The target was a bacterial antitoxin Xre/MbcA/ParS-like toxin-binding domain-containing protein.

Target sequence: MINNAISDSLINNFLGLFTDTGEVKIEETRNFLSLSKVELASAFGLSQDQIREERMAAKTKERFAELATALEYVAETFDGDKTKTSFWLNTPNPNFGGATPKSLIIKGRYQKLLKFILAAKQGY

Starting minibinder: MTKEEIVEKLKKAKDDPEAFEKLLKELEELVKTASKEEIDEIIILAMQYAGKYEFAVIKVLQR

Predicted structure:
Amino acid sequence: MINNAISDSLINNFLGLFTDTGEVKIEETRNFLSLSKVELASAFGLSQDQIREERMAAKTKERFAELATALEYVAETFDGDKTKTSFWLNTPNPNFGGATPKSLIIKGRYQKLLKFILAAKQGY
Amino acid sequence: MTKEEIVEKLKKAKDDPEAFEKLLKELEELVKTASKEEIDEIIILAMQYAGKYEFAVIKVLQR
């Protein structure tokens, strides 16, 4: 609750992954990542029923909101350019041992991605 | 600035905060005259060579 609310108030929503009230849009997030429902559920260790918005636990919604927050921060770095954001997600990156950022998400490691993005945005 | 010069400066900046600050100032000036294609190429180079400074370099390159 607290962390997601703070993150939502700071997000420019360039990708449109949040509603006007700060709720994550799960289908829009999945579509932006070009993931099937099976792939998204597997990445979070969930069944497909557990990722249906009408049945989703609050804790699971928070995890998807954290993922969407990371994606919106990447988009902010590219000044809202969806194409450059998607390119970054799909490009091998030495900061992740040569893996793509999207592969981190698929492997269930979106929090590692978010941690990197938050550290990078706080400046050096 | 040539592609090779940019790569060398990114590699140096990765491990040297003073070189990094100098590079950021150089990129701030370069953005004023660079084409979109030149900026996109530098973004790719930053992803490959800038290490922990990747997002700082990319952010300076946005208009």

Nothing here was measured: every structure and every effect on binding is a computed prediction.

The first round, Phe55→Met in the binder's fourth helix, was predicted to improve binding. Phenylalanine had lain against the target's Val74, Thr77, Trp88, Phe116, Ile117 and Ala120. Methionine gave up Val74, kept the rest, and added contact and a backbone hydrogen bond with Tyr124. A flexible chain may fit this largely hydrophobic pocket more easily than a rigid ring. The variant became the current lead.

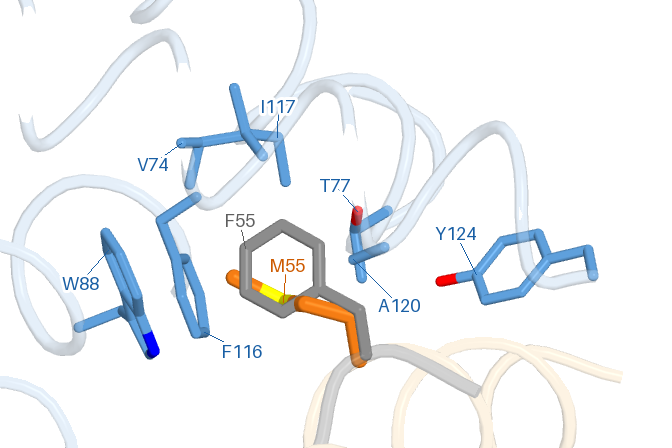
Phe55→Met near target Val74, Trp88, Phe116 and Tyr124, with the old side chain gray, the new one orange and target residues blue. Each close-up shows one of several predicted models, with close polar atoms joined by dashes; only those that persist from model to model count as bonds in the text.

Scoring Met47→Ile, in the binder's third helix, suggested better binding. Methionine had touched the target's Phe87, Trp88 and Thr91; isoleucine traded Phe87 for the loop residue Asn93. Its compact, branched shape probably suited the spot where the target's helix gives way to a loop. The substitution was carried forward.

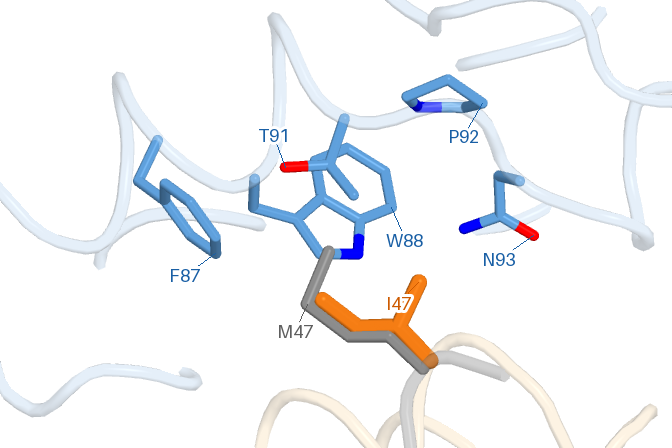
Met47→Ile beside target Phe87, Trp88, Thr91 and Asn93.

For Tyr49→Val, also in the third helix, the computed verdict was detrimental, and the current lead stood. Neither residue made steady contact with the target, so the contacts did not explain the result. Valine favors helices only weakly and may have supported the binder's own fold less well.

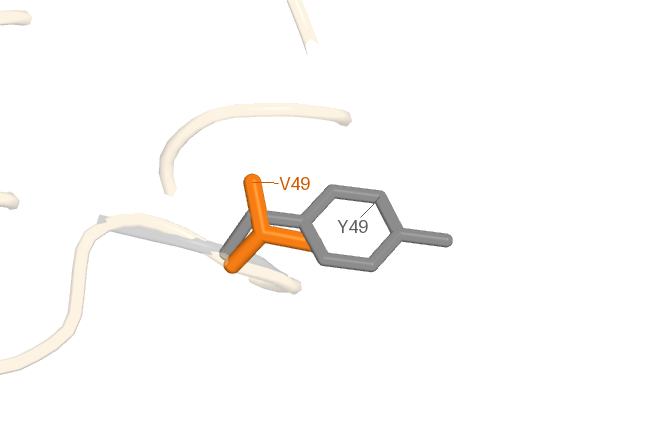
Tyr49→Val, with no target residue close enough to be drawn.

Ile44→Pro + Ile47→Leu merits a look because it was predicted to impair binding severely. These binder isoleucines had covered the target's Phe87 and its Trp88, Thr91 and Asn93, respectively, but the variant could not be placed reliably. Proline lacks the backbone hydrogen a helix needs, making it a plausible cause, although neither substitution was tested alone. The pair was dropped.

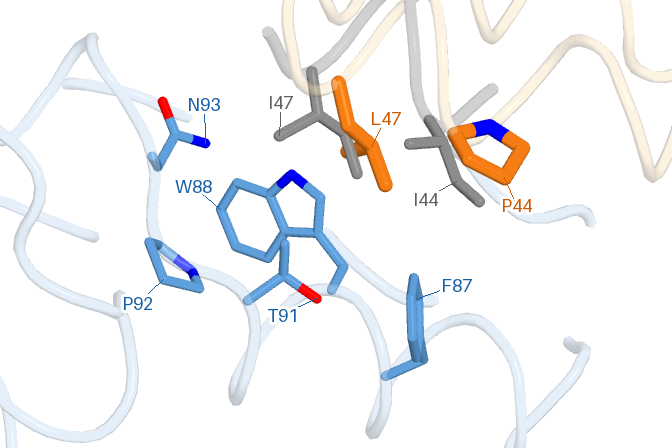
Ile44→Pro + Ile47→Leu near target Phe87, Trp88, Thr91 and Asn93.

Scoring Gln62→Leu, near the end of the binder's fourth helix, suggested essentially unchanged binding. Glutamine had rested against the target's Phe78 and Asp79, whereas leucine met Phe78 and Lys84. A greasier side chain apparently offered little where an aromatic ring is flanked by charges. The current lead kept its glutamine.

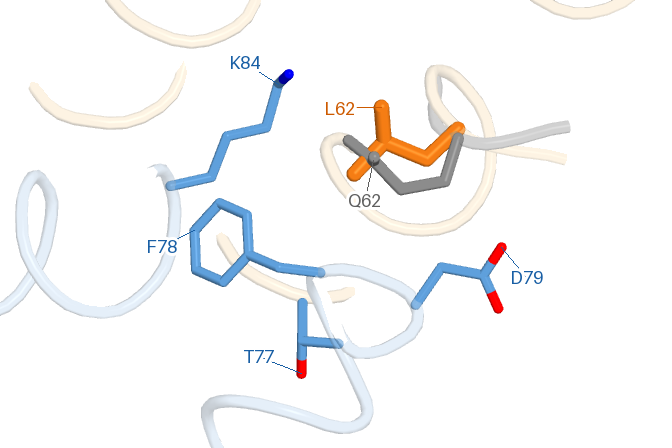
Gln62→Leu beside target Phe78, Asp79 and Lys84.

The next round tested Met55→Leu, and the prediction was unfavorable. Both binder residues touched the target's Thr77, Trp88, Phe116, Ile117 and Ala120; methionine's contact with Tyr124 had already faded from the current lead. With the partners unchanged, shape was the likelier explanation: an unbranched chain may settle where branched leucine or rigid phenylalanine fits less comfortably. Methionine stayed.

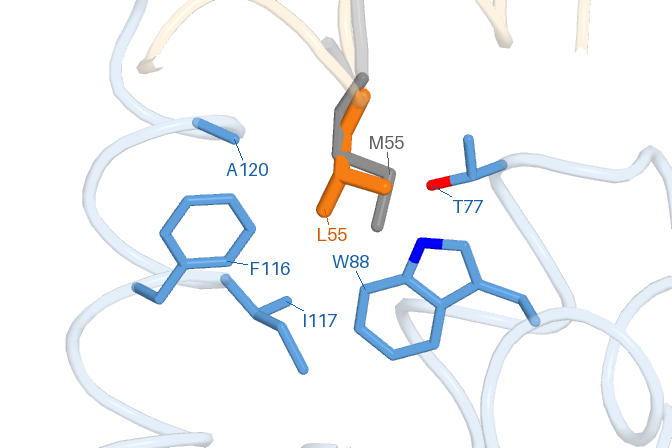
Met55→Leu among target Thr77, Trp88, Phe116, Ile117 and Ala120.

Ile47→Asn is instructive because it sharply weakened predicted binding. The binder's isoleucine had sat firmly against the target's Trp88, Thr91 and Asn93, while asparagine only grazed the stretch comprising Trp88 and Thr91 through Pro94. Although similar in size, a polar amide is costly to shield from water and probably could not replace the hydrocarbon surface. Isoleucine was retained.

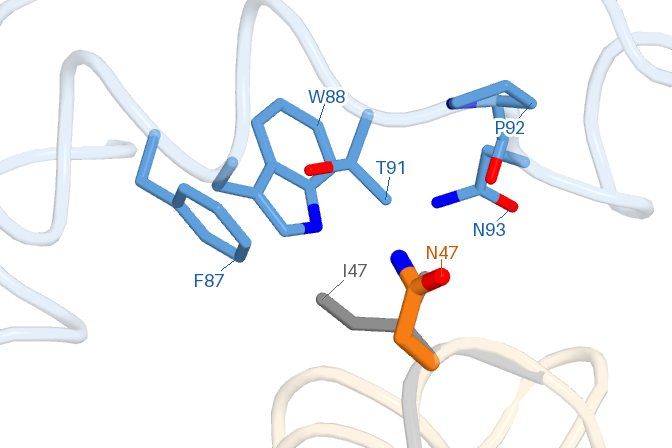
Ile47→Asn beside target Trp88, Thr91, Pro92 and Asn93.

Evaluating Gln62→Ser pointed to stronger predicted binding. Serine kept glutamine's contact with the target's Phe78 and let go of Asp79, while the binder's Ile43 also came to touch Phe78. Since leucine had made little difference here, small size may have been what helped, allowing the helices to settle around the ring. This variant became the current lead.

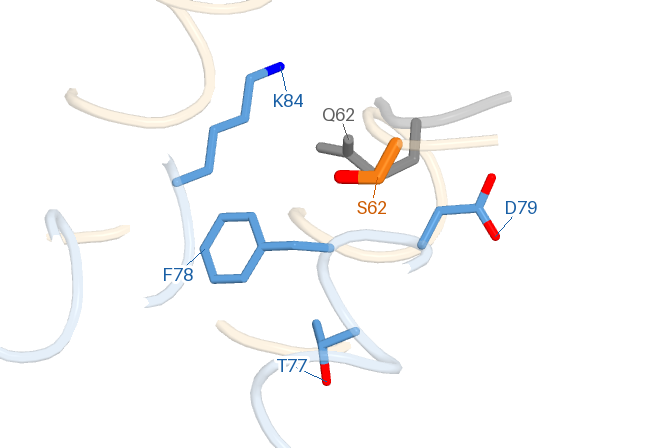
Gln62→Ser near target Phe78, Asp79 and Lys84.

For Ile47→Leu + Glu54→Leu, the computed verdict was strongly detrimental, and no dependable binding arrangement emerged. In the current lead, Ile47 lay against the target's Trp88, Thr91 and Asn93, and Glu54, in the fourth helix, formed hydrogen bonds with Trp88, Asn93 and Asn95. A leucine side chain cannot make such bonds, but this round could not divide the blame. Neither substitution was kept.

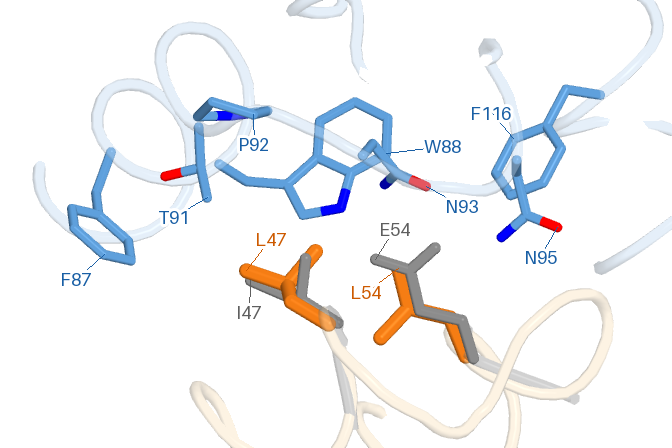
Ile47→Leu + Glu54→Leu laid onto the earlier design's pose, near target Trp88, Thr91, Asn93 and Asn95.

Pro17→Lys + Ala56→Gln deserves attention because it improved predicted binding. Position 17, in the binder's second helix, had no steady target contact before or after. In the fourth helix, Ala56 had by then lost its contact with the target's terminal Tyr124, and the longer glutamine reached that residue again. Meanwhile the binder's Ile43 lost Phe78. The gain could have come from the new contact, an effect of lysine on the fold, or both. The two were carried forward together.

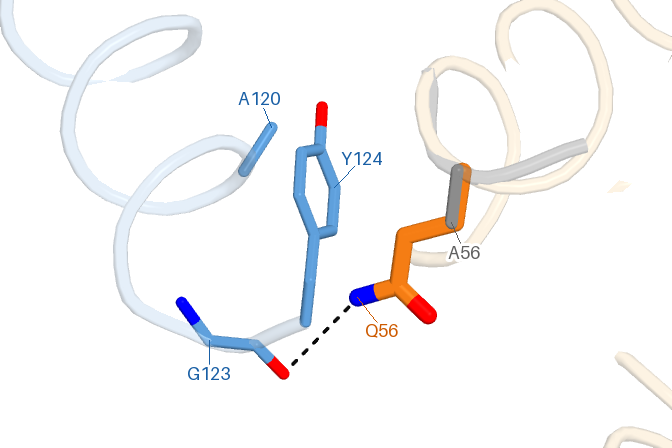
Ala56→Gln beside target Ala120, Gly123 and Tyr124.

Scoring Gln56→Thr + Ser62→Tyr suggested much poorer binding. The shorter threonine merely brushed the target's Ala120 and Tyr124, while tyrosine kept Phe78 and added Asp79. The binder's Ile43 gained Phe78 and Lys84, but its Lys36 came close to that same target lysine, bringing positive charges together. Lost reach, added bulk and repulsion may each have contributed; the substitutions were not separated, and both were discarded.

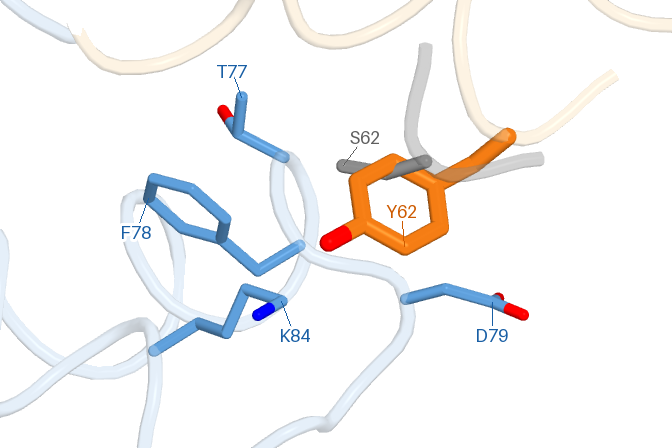
Ser62→Tyr beside target Phe78, Asp79 and Lys84.

The Glu54→Asn variant was predicted to be far worse and had no trustworthy placement on the target. The binder's glutamate had hydrogen-bonded to the target's Trp88, Asn93 and Asn95. Asparagine can also form hydrogen bonds, but it is shorter and uncharged, so polarity alone appeared insufficient. The current lead was unchanged.

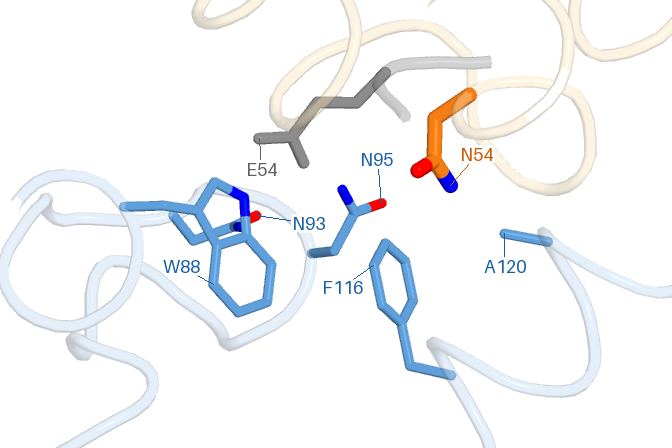
Glu54→Asn near target Trp88, Asn93 and Asn95.

Ile47→Trp repays study because it greatly impaired predicted binding. Isoleucine had by then been touching the target's Trp88 and Thr91. With tryptophan the binder shifted, putting the large ring against Tyr73, Val74, Thr77, Trp88, Phe116, Ile117 and Ala120, much of it the pocket Met55 had occupied. Tryptophan made a hydrogen bond to Thr77 and a backbone one to Asn95, and the binder's Asp40, Ile43 and Ile44 gained contacts around Lys84 and Phe78.

However, the binder's Glu54 lost its bonds to Trp88 and Asn93, and Gly51 lost its backbone bond to Asn95. The extra packing apparently could not make up for that disrupted network, and the substitution was rejected.

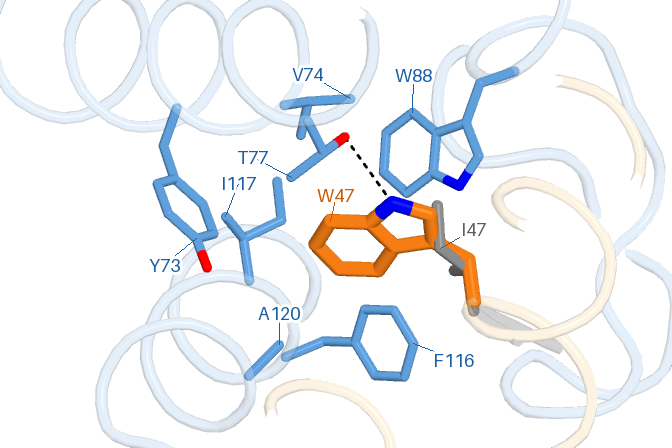
Ile47→Trp with the old binder laid onto the new pose, among target Tyr73, Thr77, Trp88 and Phe116.

Scoring Glu54→Asp suggested far weaker binding, with no reliable position for the binder. Aspartate preserved the negative charge but was one methylene group shorter. The carboxylate probably needed glutamate's full reach to engage the target's Trp88, Asn93 and Asn95 together. Glutamate remained in place.

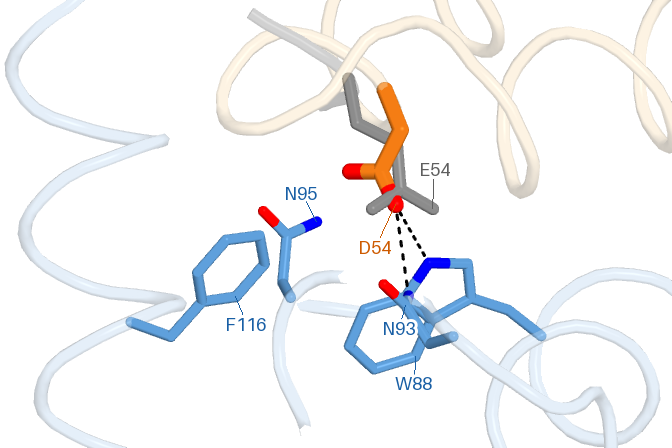
Glu54→Asp near target Trp88, Asn93 and Asn95.

For Glu54→Leu alone, the computed verdict was heavily detrimental, and the binder's placement was again uncertain. Leucine offered nothing to the hydrogen-bonding groups of the target's Trp88, Asn93 and Asn95. This substitution could therefore have accounted for the earlier result with Ile47→Leu + Glu54→Leu, leaving leucine's own effect at position 47 unknown. It was not adopted.

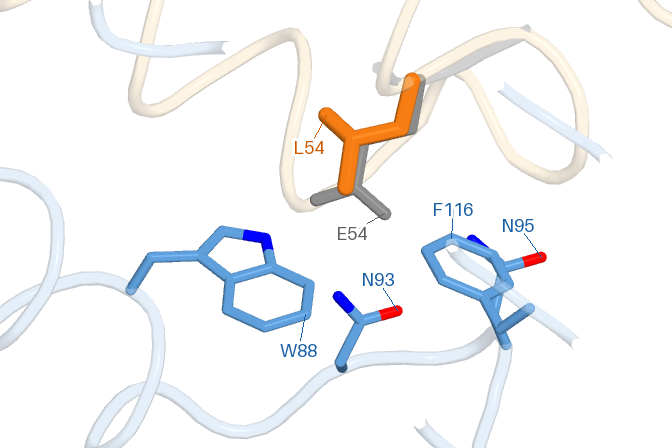
Glu54→Leu laid onto the earlier design's pose, near target Trp88, Asn93 and Asn95.

Gln56→Phe is worth examining because it reduced predicted binding. The binder's glutamine had touched the target's Tyr124, and phenylalanine extended this to Ala120 and Gly123. Wider contact thus brought no benefit, for reasons the contacts did not reveal. A flexible polar chain may suit this end of the target better than a rigid ring. Glutamine was kept.

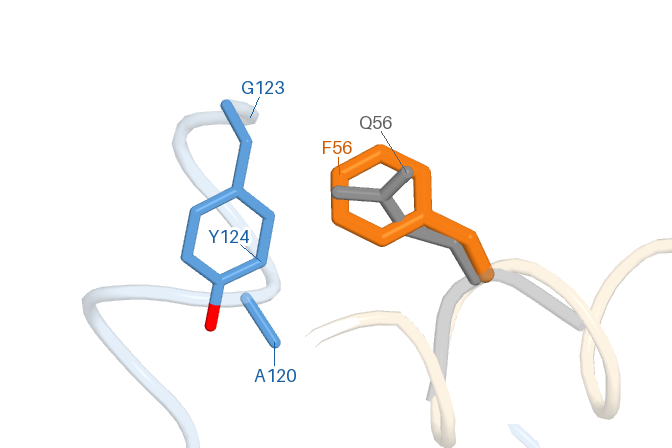
Gln56→Phe beside target Ala120, Gly123 and Tyr124.

The best design overall was the one from round ten, carrying Pro17→Lys + Met47→Ile + Phe55→Met + Ala56→Gln + Gln62→Ser. It was predicted to bind far better than the starting design, and its interface was modelled with confidence.

Final minibinder: MTKEEIVEKLKKAKDDKEAFEKLLKELEELVKTASKEEIDEIIILAIQYAGKYEMQVIKVLSR

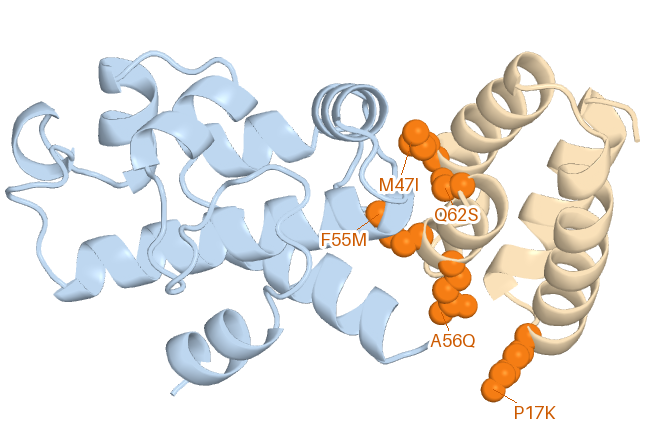
The whole final complex, with the target pale blue, the binder pale orange and side chains that differ from the start as orange spheres.

For this target, the predictions favored a precise polar anchor with well-fitted hydrophobic residues around it. The anchor was the binder's Glu54, bonded to the target's Trp88, Asn93 and Asn95, and it appeared to need both its length and its carboxylate. Beside the target's Trp88 and Thr91, position 47 did best with compact, nonpolar isoleucine. Position 55 preferred flexible methionine in the pocket lined by the target's Thr77, Trp88, Phe116, Ile117 and Ala120.

Toward the edges, the predictions favored a small serine at binder position 62, against the target's Phe78, and glutamine at 56, against Tyr124, though glutamine was introduced only alongside Lys17. The final model also held a salt bridge from binder Asp40 to target Lys84 and a backbone hydrogen bond from Gly51 to Asn95. The binder's Ile44 lay on Phe87, Ile58 on Thr77 and Phe78, and Lys59 on Tyr124. None of these supporting positions was varied alone.

The predictions argued against shortening Glu54 or making it nonpolar, against asparagine or tryptophan at 47, leucine at 55 and phenylalanine at 56, and against valine at 49, even though that position lay outside the interface. Less directly, they cautioned against proline within the third helix and positive charge near the target's Lys84. Keeping the anchor intact and matching each side chain to its space appeared to matter more than adding contacts.